The target is a nuclear transport factor 2 family protein from Bradyrhizobium.

Target sequence: MLKALFASASLAALALATPARAQEAKHDAEKLAVAYQDCVGKHDAACVASLYSKEGVQINPGGVFSDLKATYEKSFKDGTDHIVIRVSHVQPLSNDLVVADGDTDIFIKNDKGETKKVTMF

Starting minibinder sequence: GNPRFRFLFAISPKDEGTYDAPLNIFFFPFDDEDEYDEFEEMIEKKLENKFPDSEKIIKILVRFFLEI

The two are predicted to dock like this:
Amino acid sequence: MLKALFASASLAALALATPARAQEAKHDAEKLAVAYQDCVGKHDAACVASLYSKEGVQINPGGVFSDLKATYEKSFKDGTDHIVIRVSHVQPLSNDLVVADGDTDIFIKNDKGETKKVTMF
Amino acid sequence: GNPRFRFLFAISPKDEGTYDAPLNIFFFPFDDEDEYDEFEEMIEKKLENKFPDSEKIIKILVRFFLEI
Repeated sequence: MLKALFASASLAALALATPARAQEAKHDAEKLAVAYQDCVGKHDAACVASLYSKEGVQINPGGVFSDLKATYEKSFKDGTDHIVIRVSHVQPLSNDLVVADGDTDIFIKNDKGETKKVTMF
Repeated sequence: GNPRFRFLFAISPKDEGTYDAPLNIFFFPFDDEDEYDEFEEMIEKKLENKFPDSEKIIKILVRFFLEI
């Protein structure tokens, strides 16, 4: 009886630690996403680049880009106005590394000054 | 389905409101399997041994694409 209750308490303690760890990681990922949105919305390429580590890169269908300031300067010249990032899942890989994924809406201003969401189809 | 732009961030959380992003990946949706395979091959080739934990990140990327 009492030994089974102690085992249950041990399992409860493990479960509580797991949700708290995942919530911290999601919070950090969402803070990065907010910072990213703010830098892009200001059209500040140096600001966006500052969110990457020294070895940081962006990867997209066009390739791997390490000069993030130049990449975003071109993006803003081409009409990128702002983005909306929605974090869906967060997975800690180690004590020092978290992977987050989700969806992004990209909004581009055309020559008439109208801002439209980019759709691929 | 409907096309969506997706992202994958690899981040290094730090103390109190700071963060560090060794890798940020933005994906564009693909309409056909050949485009997806070409993109996957490019990612694996370009990321191989490039960063700490690159093998873990590549494995997550491959799994992530399979779930699209």

Every structure and binding outcome described here comes from prediction, and none has been measured.

## Mutant 1

What does Ser12Val + Pro22Ala + Lys50Leu do to the starting binder?

Result: The mutant is predicted to bind better and becomes the running best. The starting design cannot be placed reliably on the target, so there are no earlier contacts to compare. Now Ala22, in the binder's second strand, makes a backbone hydrogen bond with target Val57. Val12, in the first strand, only grazes target Ser53, Asp96 and Leu97, while Leu50, in the first helix, brushes target Glu55 and Val57.

Proline lacks an amide hydrogen, so replacing it may help the second strand pair with the target. The mutations arrive together, however, and none can be credited alone.

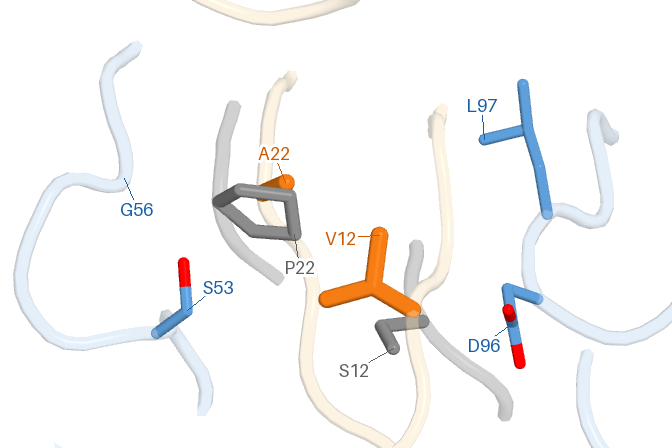
Pro22Ala and Ser12Val are shown with target Ser53, Gly56, Asp96 and Leu97, with old side chains in gray, new ones in orange and target residues in blue. In every panel, a dashed line is a polar contact in that particular model; only those that persist from model to model count as bonds in the text.

## Mutant 2

How does the first strand respond to Phe7Trp?

Result: The mutation is computed to be strongly favorable, and it is carried forward. Binder Phe7 lies against target Ile85, Arg86, Val87 and Asp101 through Asp103, with a backbone hydrogen bond to Gly102. Trp7 keeps that bond and most of the packing. It gives up Arg86, reaches Ala100 and Thr104, and adds a hydrogen bond to the backbone of target Asp103.

The larger ring, which can also donate a hydrogen bond, plausibly fits this surface more fully. Contacts shift elsewhere too, with binder Leu8 meeting target Asp101 and binder Arg6 losing its salt bridge to target Asp103.

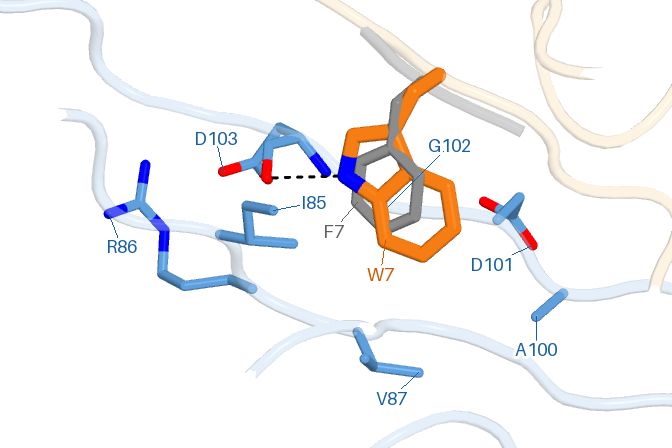
Phe7Trp is shown with target Ile85, Arg86, Val87 and Ala100 through Asp103.

## Mutant 3

What happens with Phe28Gly, in the loop after the second strand?

Result: Predicted binding is much worse, so Phe28 stays. Its ring rests against target Pro61, whereas glycine makes only glancing contact with target Pro61 and Met120. Binder Phe26 also loses target Gln58, and binder Phe51 loses target Leu97. Glycine removes a hydrophobic surface and makes the backbone more flexible, and either effect could unsettle the loop.

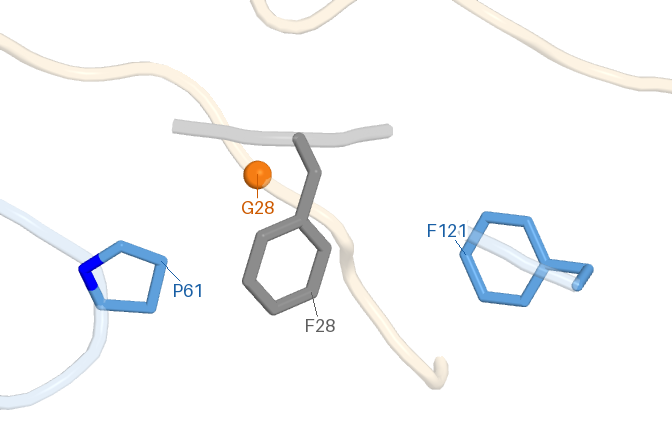
Phe28Gly is shown with target Pro61 and Phe121.

## Mutant 4

What is the effect of Ile57Thr in the binder's second helix?

Result: This mutant is predicted to bind better and takes over as the running best. Both isoleucine and the smaller, more polar threonine touch target Leu93. Elsewhere, binder Trp7 gains a hydrogen bond to the backbone of target Arg86, while binder Phe26, Phe28 and Phe65 lose contact with target Asn60, Pro61 and His89, respectively. These contacts do not clearly explain the improvement.

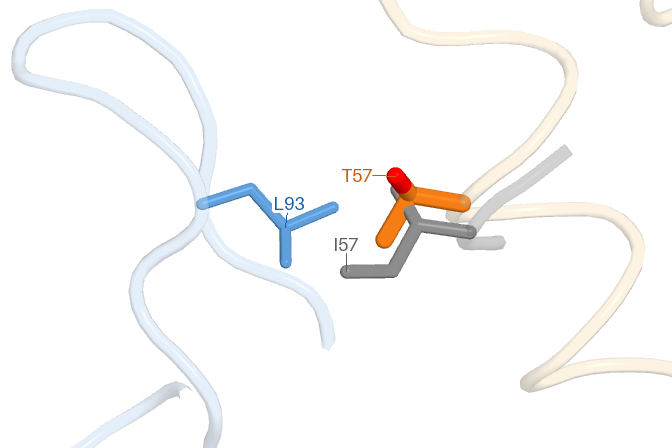
Ile57Thr is shown with target Leu93.

## Mutant 5

How does Arg6Pro fare in the first strand?

Result: It is computed to be highly unfavorable and is dropped. In the running best, binder Arg6 forms a salt bridge with target Asp101, hydrogen-bonds to the backbone of Gly102 and lies against Asp103. Pro6 merely skims Gly102 and Asp103. The hydrogen bonds from binder Trp7 to target Arg86 and from binder Asn24 to target Tyr36 also disappear.

Proline removes a positive charge beside an acidic patch, and its ring restricts the backbone in a way that suits strands poorly. Both may contribute.

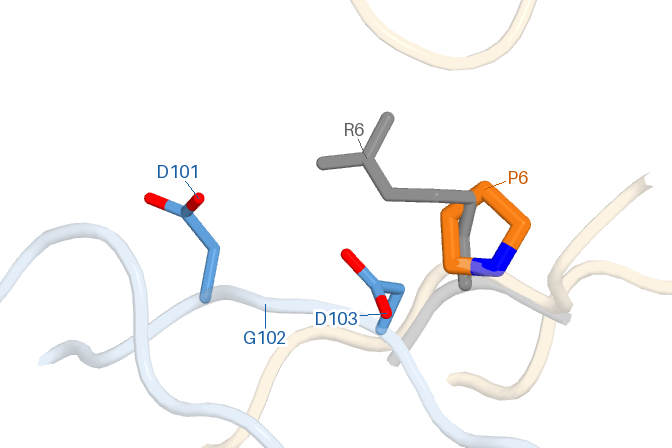
Arg6Pro is shown with target Asp101, Gly102 and Asp103.

## Mutant 6

What comes of Trp7Phe + Asp20Val, which restores the original residue at position 7?

Result: The pair is computed to be favorable, and both mutations enter the running best. Binder Phe7 keeps the backbone pairing with target Gly102 and packs much as it did originally. It lacks tryptophan's contacts with target Ala100 and Thr104 and its hydrogen bonds to the Arg86 and Asp103 backbones. In the second strand, binder Asp20 touches target Tyr52 and Ser53, and Val20 extends this to Leu51.

Valine favors strands and offers a nonpolar surface, which may suit this spot. Since tryptophan was favored earlier, Val20 could be outweighing a loss at position 7, but neither mutation is tested alone in this background.

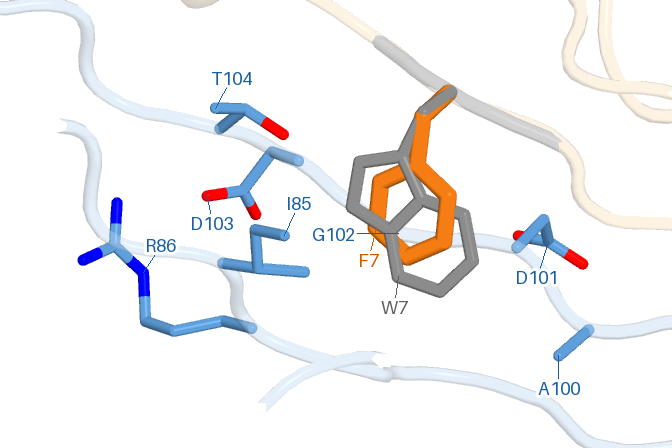
Trp7Phe is shown with target Ile85, Arg86 and Ala100 through Thr104.

## Mutant 7

What does Leu23Arg do in the second strand?

Result: The mutant is predicted to bind far worse, and Leu23 is retained. Leucine sits against target Ile59, a natural hydrophobic partner. With arginine, the binder no longer has a reliable modelled position on the target, so no new contacts can be described. A long, charged side chain is probably hard to accommodate at this nonpolar spot.

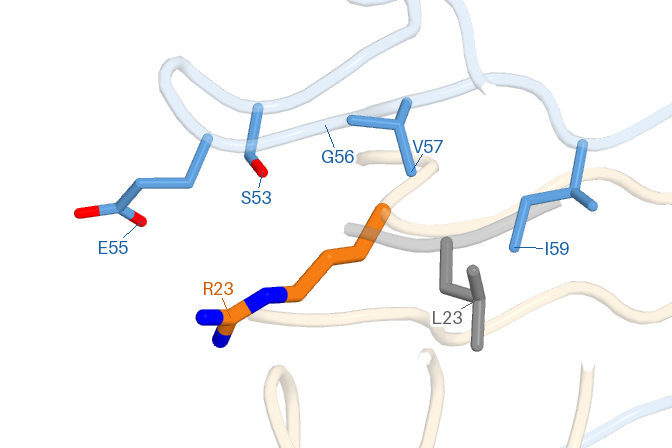
Leu23Arg is shown with target Ser53, Glu55, Gly56, Val57 and Ile59.

## Mutant 8

What follows from Phe64Met in the second helix?

Result: The mutation is computed to be roughly neutral, and the running best keeps Phe64. Neither side chain touches the target consistently, which may be why one hydrophobic residue can replace the other. Among the shifts elsewhere, binder Ile58 meets target Leu97 and binder Arg6 loses its salt bridge with target Asp101, suggesting that this bridge is not essential in itself.

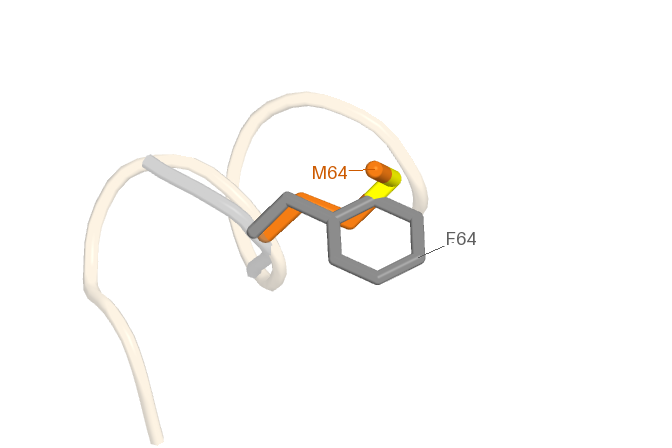
Phe64Met is shown with no target residue near enough to be drawn.

## Mutant 9

How does the second strand take Phe26Gln?

Result: Binding is predicted to be worse, so the mutation is set aside. Binder Phe26 contacts target Gln58, Thr104 and Ile106 and makes a backbone hydrogen bond with Ile59. Glutamine preserves that bond and the Gln58 contact but loses Thr104 and Ile106. Strand pairing thus survives, and the cost probably lies in losing the ring that reaches across to another target strand.

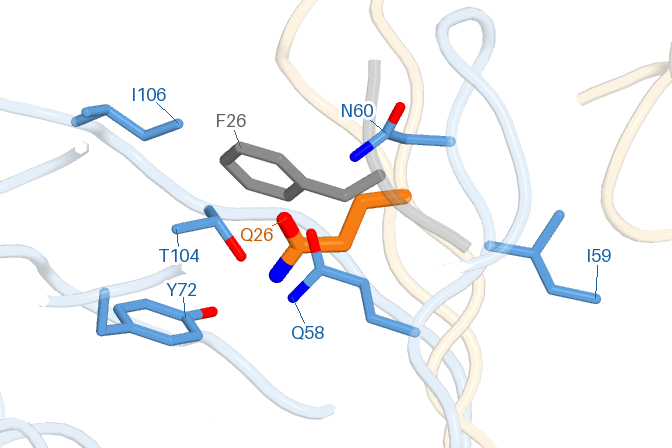
Phe26Gln is shown with target Gln58, Ile59, Asn60, Tyr72, Thr104 and Ile106.

## Mutant 10

What about Phe5Asn, early in the first strand?

Result: This change is computed to be very unfavorable, and Phe5 remains. Its ring nestles among target Thr104, Ile106, Val118 and Phe121. Asparagine keeps the backbone hydrogen bond with Thr104 and the Ile106 contact, touches Thr119, and hydrogen-bonds to the backbones of Val118 and Met120. However, it loses the packing with Thr104, Val118 and Phe121, and binder Phe26 comes away from target Ile106.

The new hydrogen bonds apparently cannot replace an aromatic ring in this largely hydrophobic cluster.

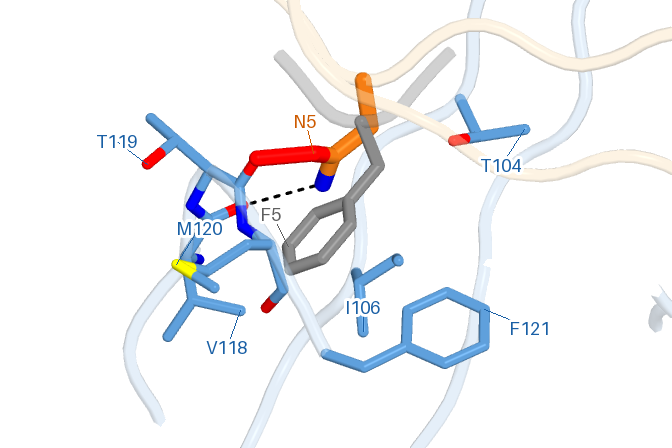
Phe5Asn is shown with target Thr104, Ile106 and Val118 through Phe121.

## Mutant 11

What is the outcome of Ala21Tyr in the second strand?

Result: The mutant is predicted to bind worse and is not kept. Binder Ala21 pairs through its backbone with target Leu51 and Ser53 and touches Tyr52. Tyrosine retains all this and adds packing with target Leu32, Tyr36 and Leu51. Meanwhile, binder Phe9 loses target Leu32 and shifts toward Ala29 and Ala100, and binder Arg6 loses its bonds to target Asp101 and Gly102. The bulky ring may be taking space that the first strand already uses.

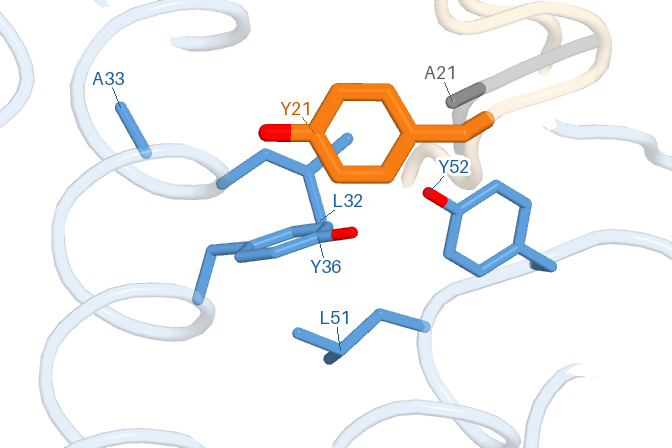
Ala21Tyr is shown with target Leu32, Ala33, Tyr36, Leu51 and Tyr52.

## Mutant 12

And how does Ala21Ile compare with the running best?

Result: It is computed to be unfavorable as well, leaving Ala21 in place. Isoleucine keeps alanine's backbone bonds and its contact with target Tyr52, and also reaches target Leu32 and Tyr36. Again, binder Phe9 loses Leu32. Because an aromatic and a branched side chain both displace this contact, crowding is the likely shared cause.

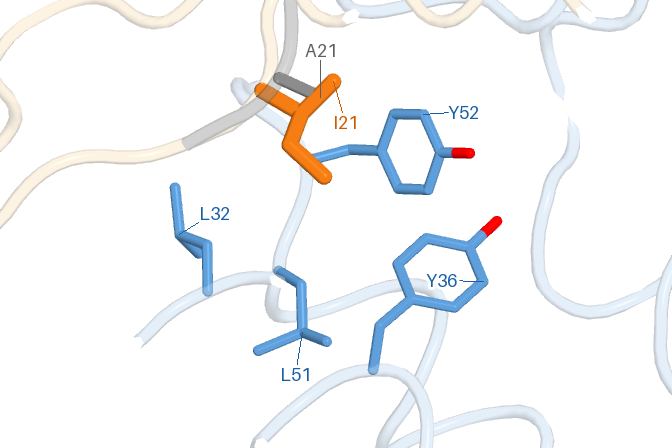
Ala21Ile is shown with target Leu32, Tyr36, Leu51 and Tyr52.

## Mutant 13

What does Phe39Leu change in the binder's first helix?

Result: Worse binding is predicted, and the running best is unchanged. Binder Phe39 spans target Ile59, Asn60 and Pro61, while leucine touches only Asn60. Binder Met42 picks up Pro61, but that does not seem to compensate. Leucine is still hydrophobic, so the loss probably reflects the reach and flat shape of the ring.

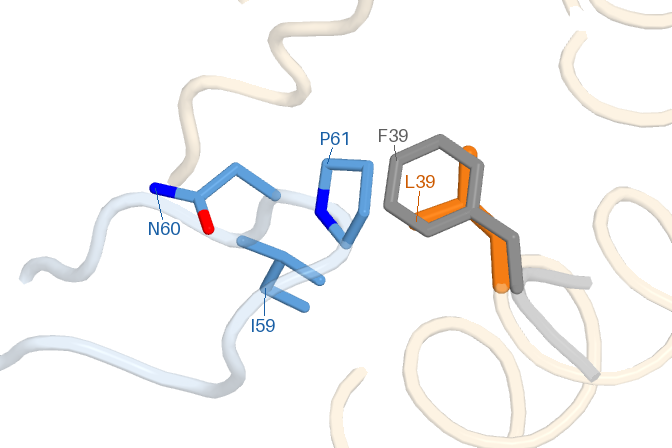
Phe39Leu is shown with target Ile59, Asn60 and Pro61.

## Mutant 14

How does the combination Phe5Asn + Pro13Lys + Pro29Gly perform?

Result: It is predicted to bind much worse, and none of its mutations is adopted. Binder Asn5 hydrogen-bonds with the backbones of target Thr104, Val118 and Met120 but loses all of phenylalanine's packing. At the end of the first strand, Lys13 keeps proline's contact with target Asp96 and adds a backbone hydrogen bond to it. Binder loop position 29 has no consistent target contact as either proline or glycine.

Phe5Asn is very unfavorable alone and could account for this outcome. The separate effects of the other mutations remain unknown.

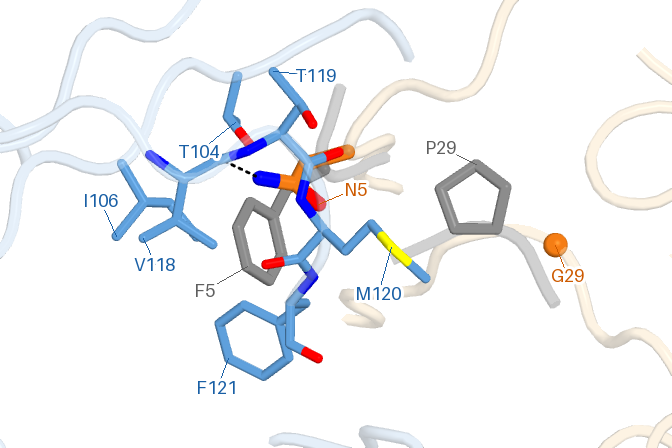
Phe5Asn and Pro29Gly are shown with target Thr104, Ile106 and Val118 through Phe121.

## Mutant 15

What happens when the binder carries Pro3Met + Phe39Trp?

Result: Together they are computed to be strongly unfavorable, and both are discarded. Near the binder's N-terminus, Pro3 grazes target Thr119, and Met3 just brushes Thr119 and Phe121. Trp39 keeps phenylalanine's contacts with target Ile59, Asn60 and Pro61 and adds a hydrogen bond to the Asn60 backbone. Yet its helix neighbors Met42 and Lys46 lose target Ile59 and Val64, respectively, and binder Phe28 trades target Thr119 for Pro61.

The larger ring may nudge the helix out of place, although Pro3Met could also be responsible.

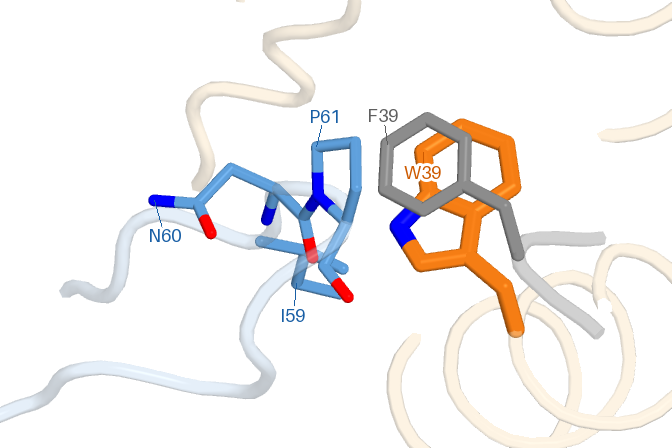
Phe39Trp is shown with target Ile59, Asn60 and Pro61.

## Mutant 16

What does Leu8Ile do in the first strand?

Result: The mutant is predicted to bind far worse, so Leu8 stays. Leucine rests against target Val99 and Asp101, whereas isoleucine only skims Val99, Ala100 and Asp101. Binder Asn24 also loses its hydrogen bond to target Tyr36, and binder Phe27 loses target Pro61. The two residues are isomers, but isoleucine branches closer to the backbone, which may keep it from filling the same space.

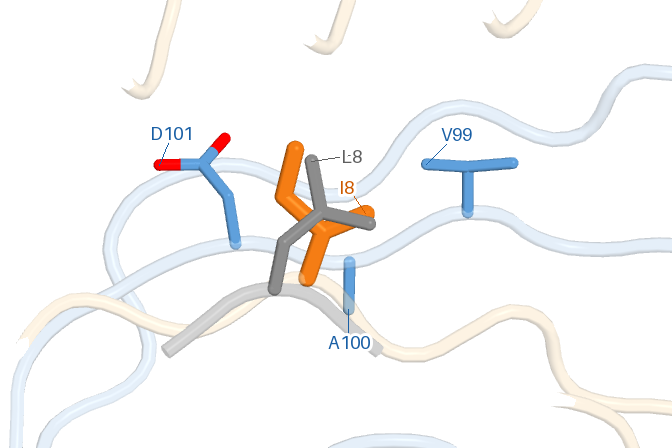
Leu8Ile is shown with target Val99, Ala100 and Asp101.

## The overall best design

Mutant 6 is the best overall. It has a confidently modelled interface and is predicted to bind far better than the start. It carries Ser12Val + Asp20Val + Pro22Ala + Lys50Leu + Ile57Thr, with position 7 back at phenylalanine.

Final sequence: GNPRFRFLFAIVPKDEGTYVAALNIFFFPFDDEDEYDEFEEMIEKKLENLFPDSEKTIKILVRFFLEI

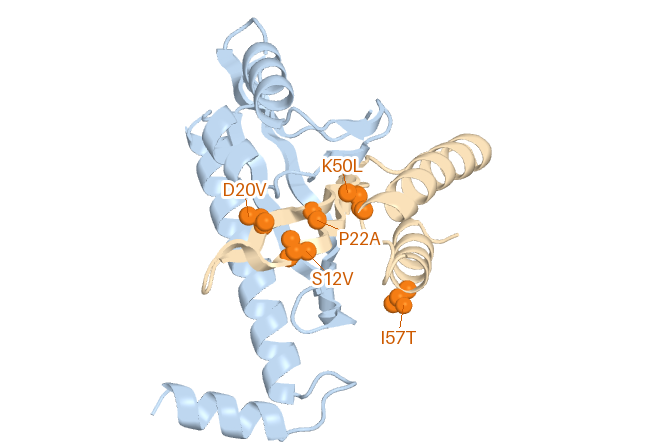
The final complex is shown with the target in pale blue, the binder in pale orange and the side chains that differ from the start as orange spheres.

## What this target wants from a binder

The predictions favor two binder strands that pair with the target's backbone. Binder Phe5, Phe7, Phe9 and Ile11 bond to target Thr104, Gly102, Ala100 and Val98, while binder Ala21, Ala22, Asn24 and Phe26 bond to target Leu51, Ser53, Val57 and Ile59.

Around this pairing, they favor aromatic rings at binder positions 5 and 26 near target Ile106, at 28 beside target Thr119 through Phe121, and at 39 over target Ile59 through Pro61. Position 7 accommodates phenylalanine or tryptophan. Leucine suits positions 8 and 23, arginine suits 6, and a small side chain at 21 appears to leave room for Phe9. Threonine is favored over isoleucine at 57, while Val20 and Ala22 are supported only as parts of combinations.

The changes to avoid, according to the models, are proline at binder position 6, isoleucine at 8, bulk at 21, arginine at 23, and smaller or polar replacements for the rings at 5, 26, 28 and 39. Added contacts and hydrogen bonds do not reliably improve predicted binding when they cost existing hydrophobic packing.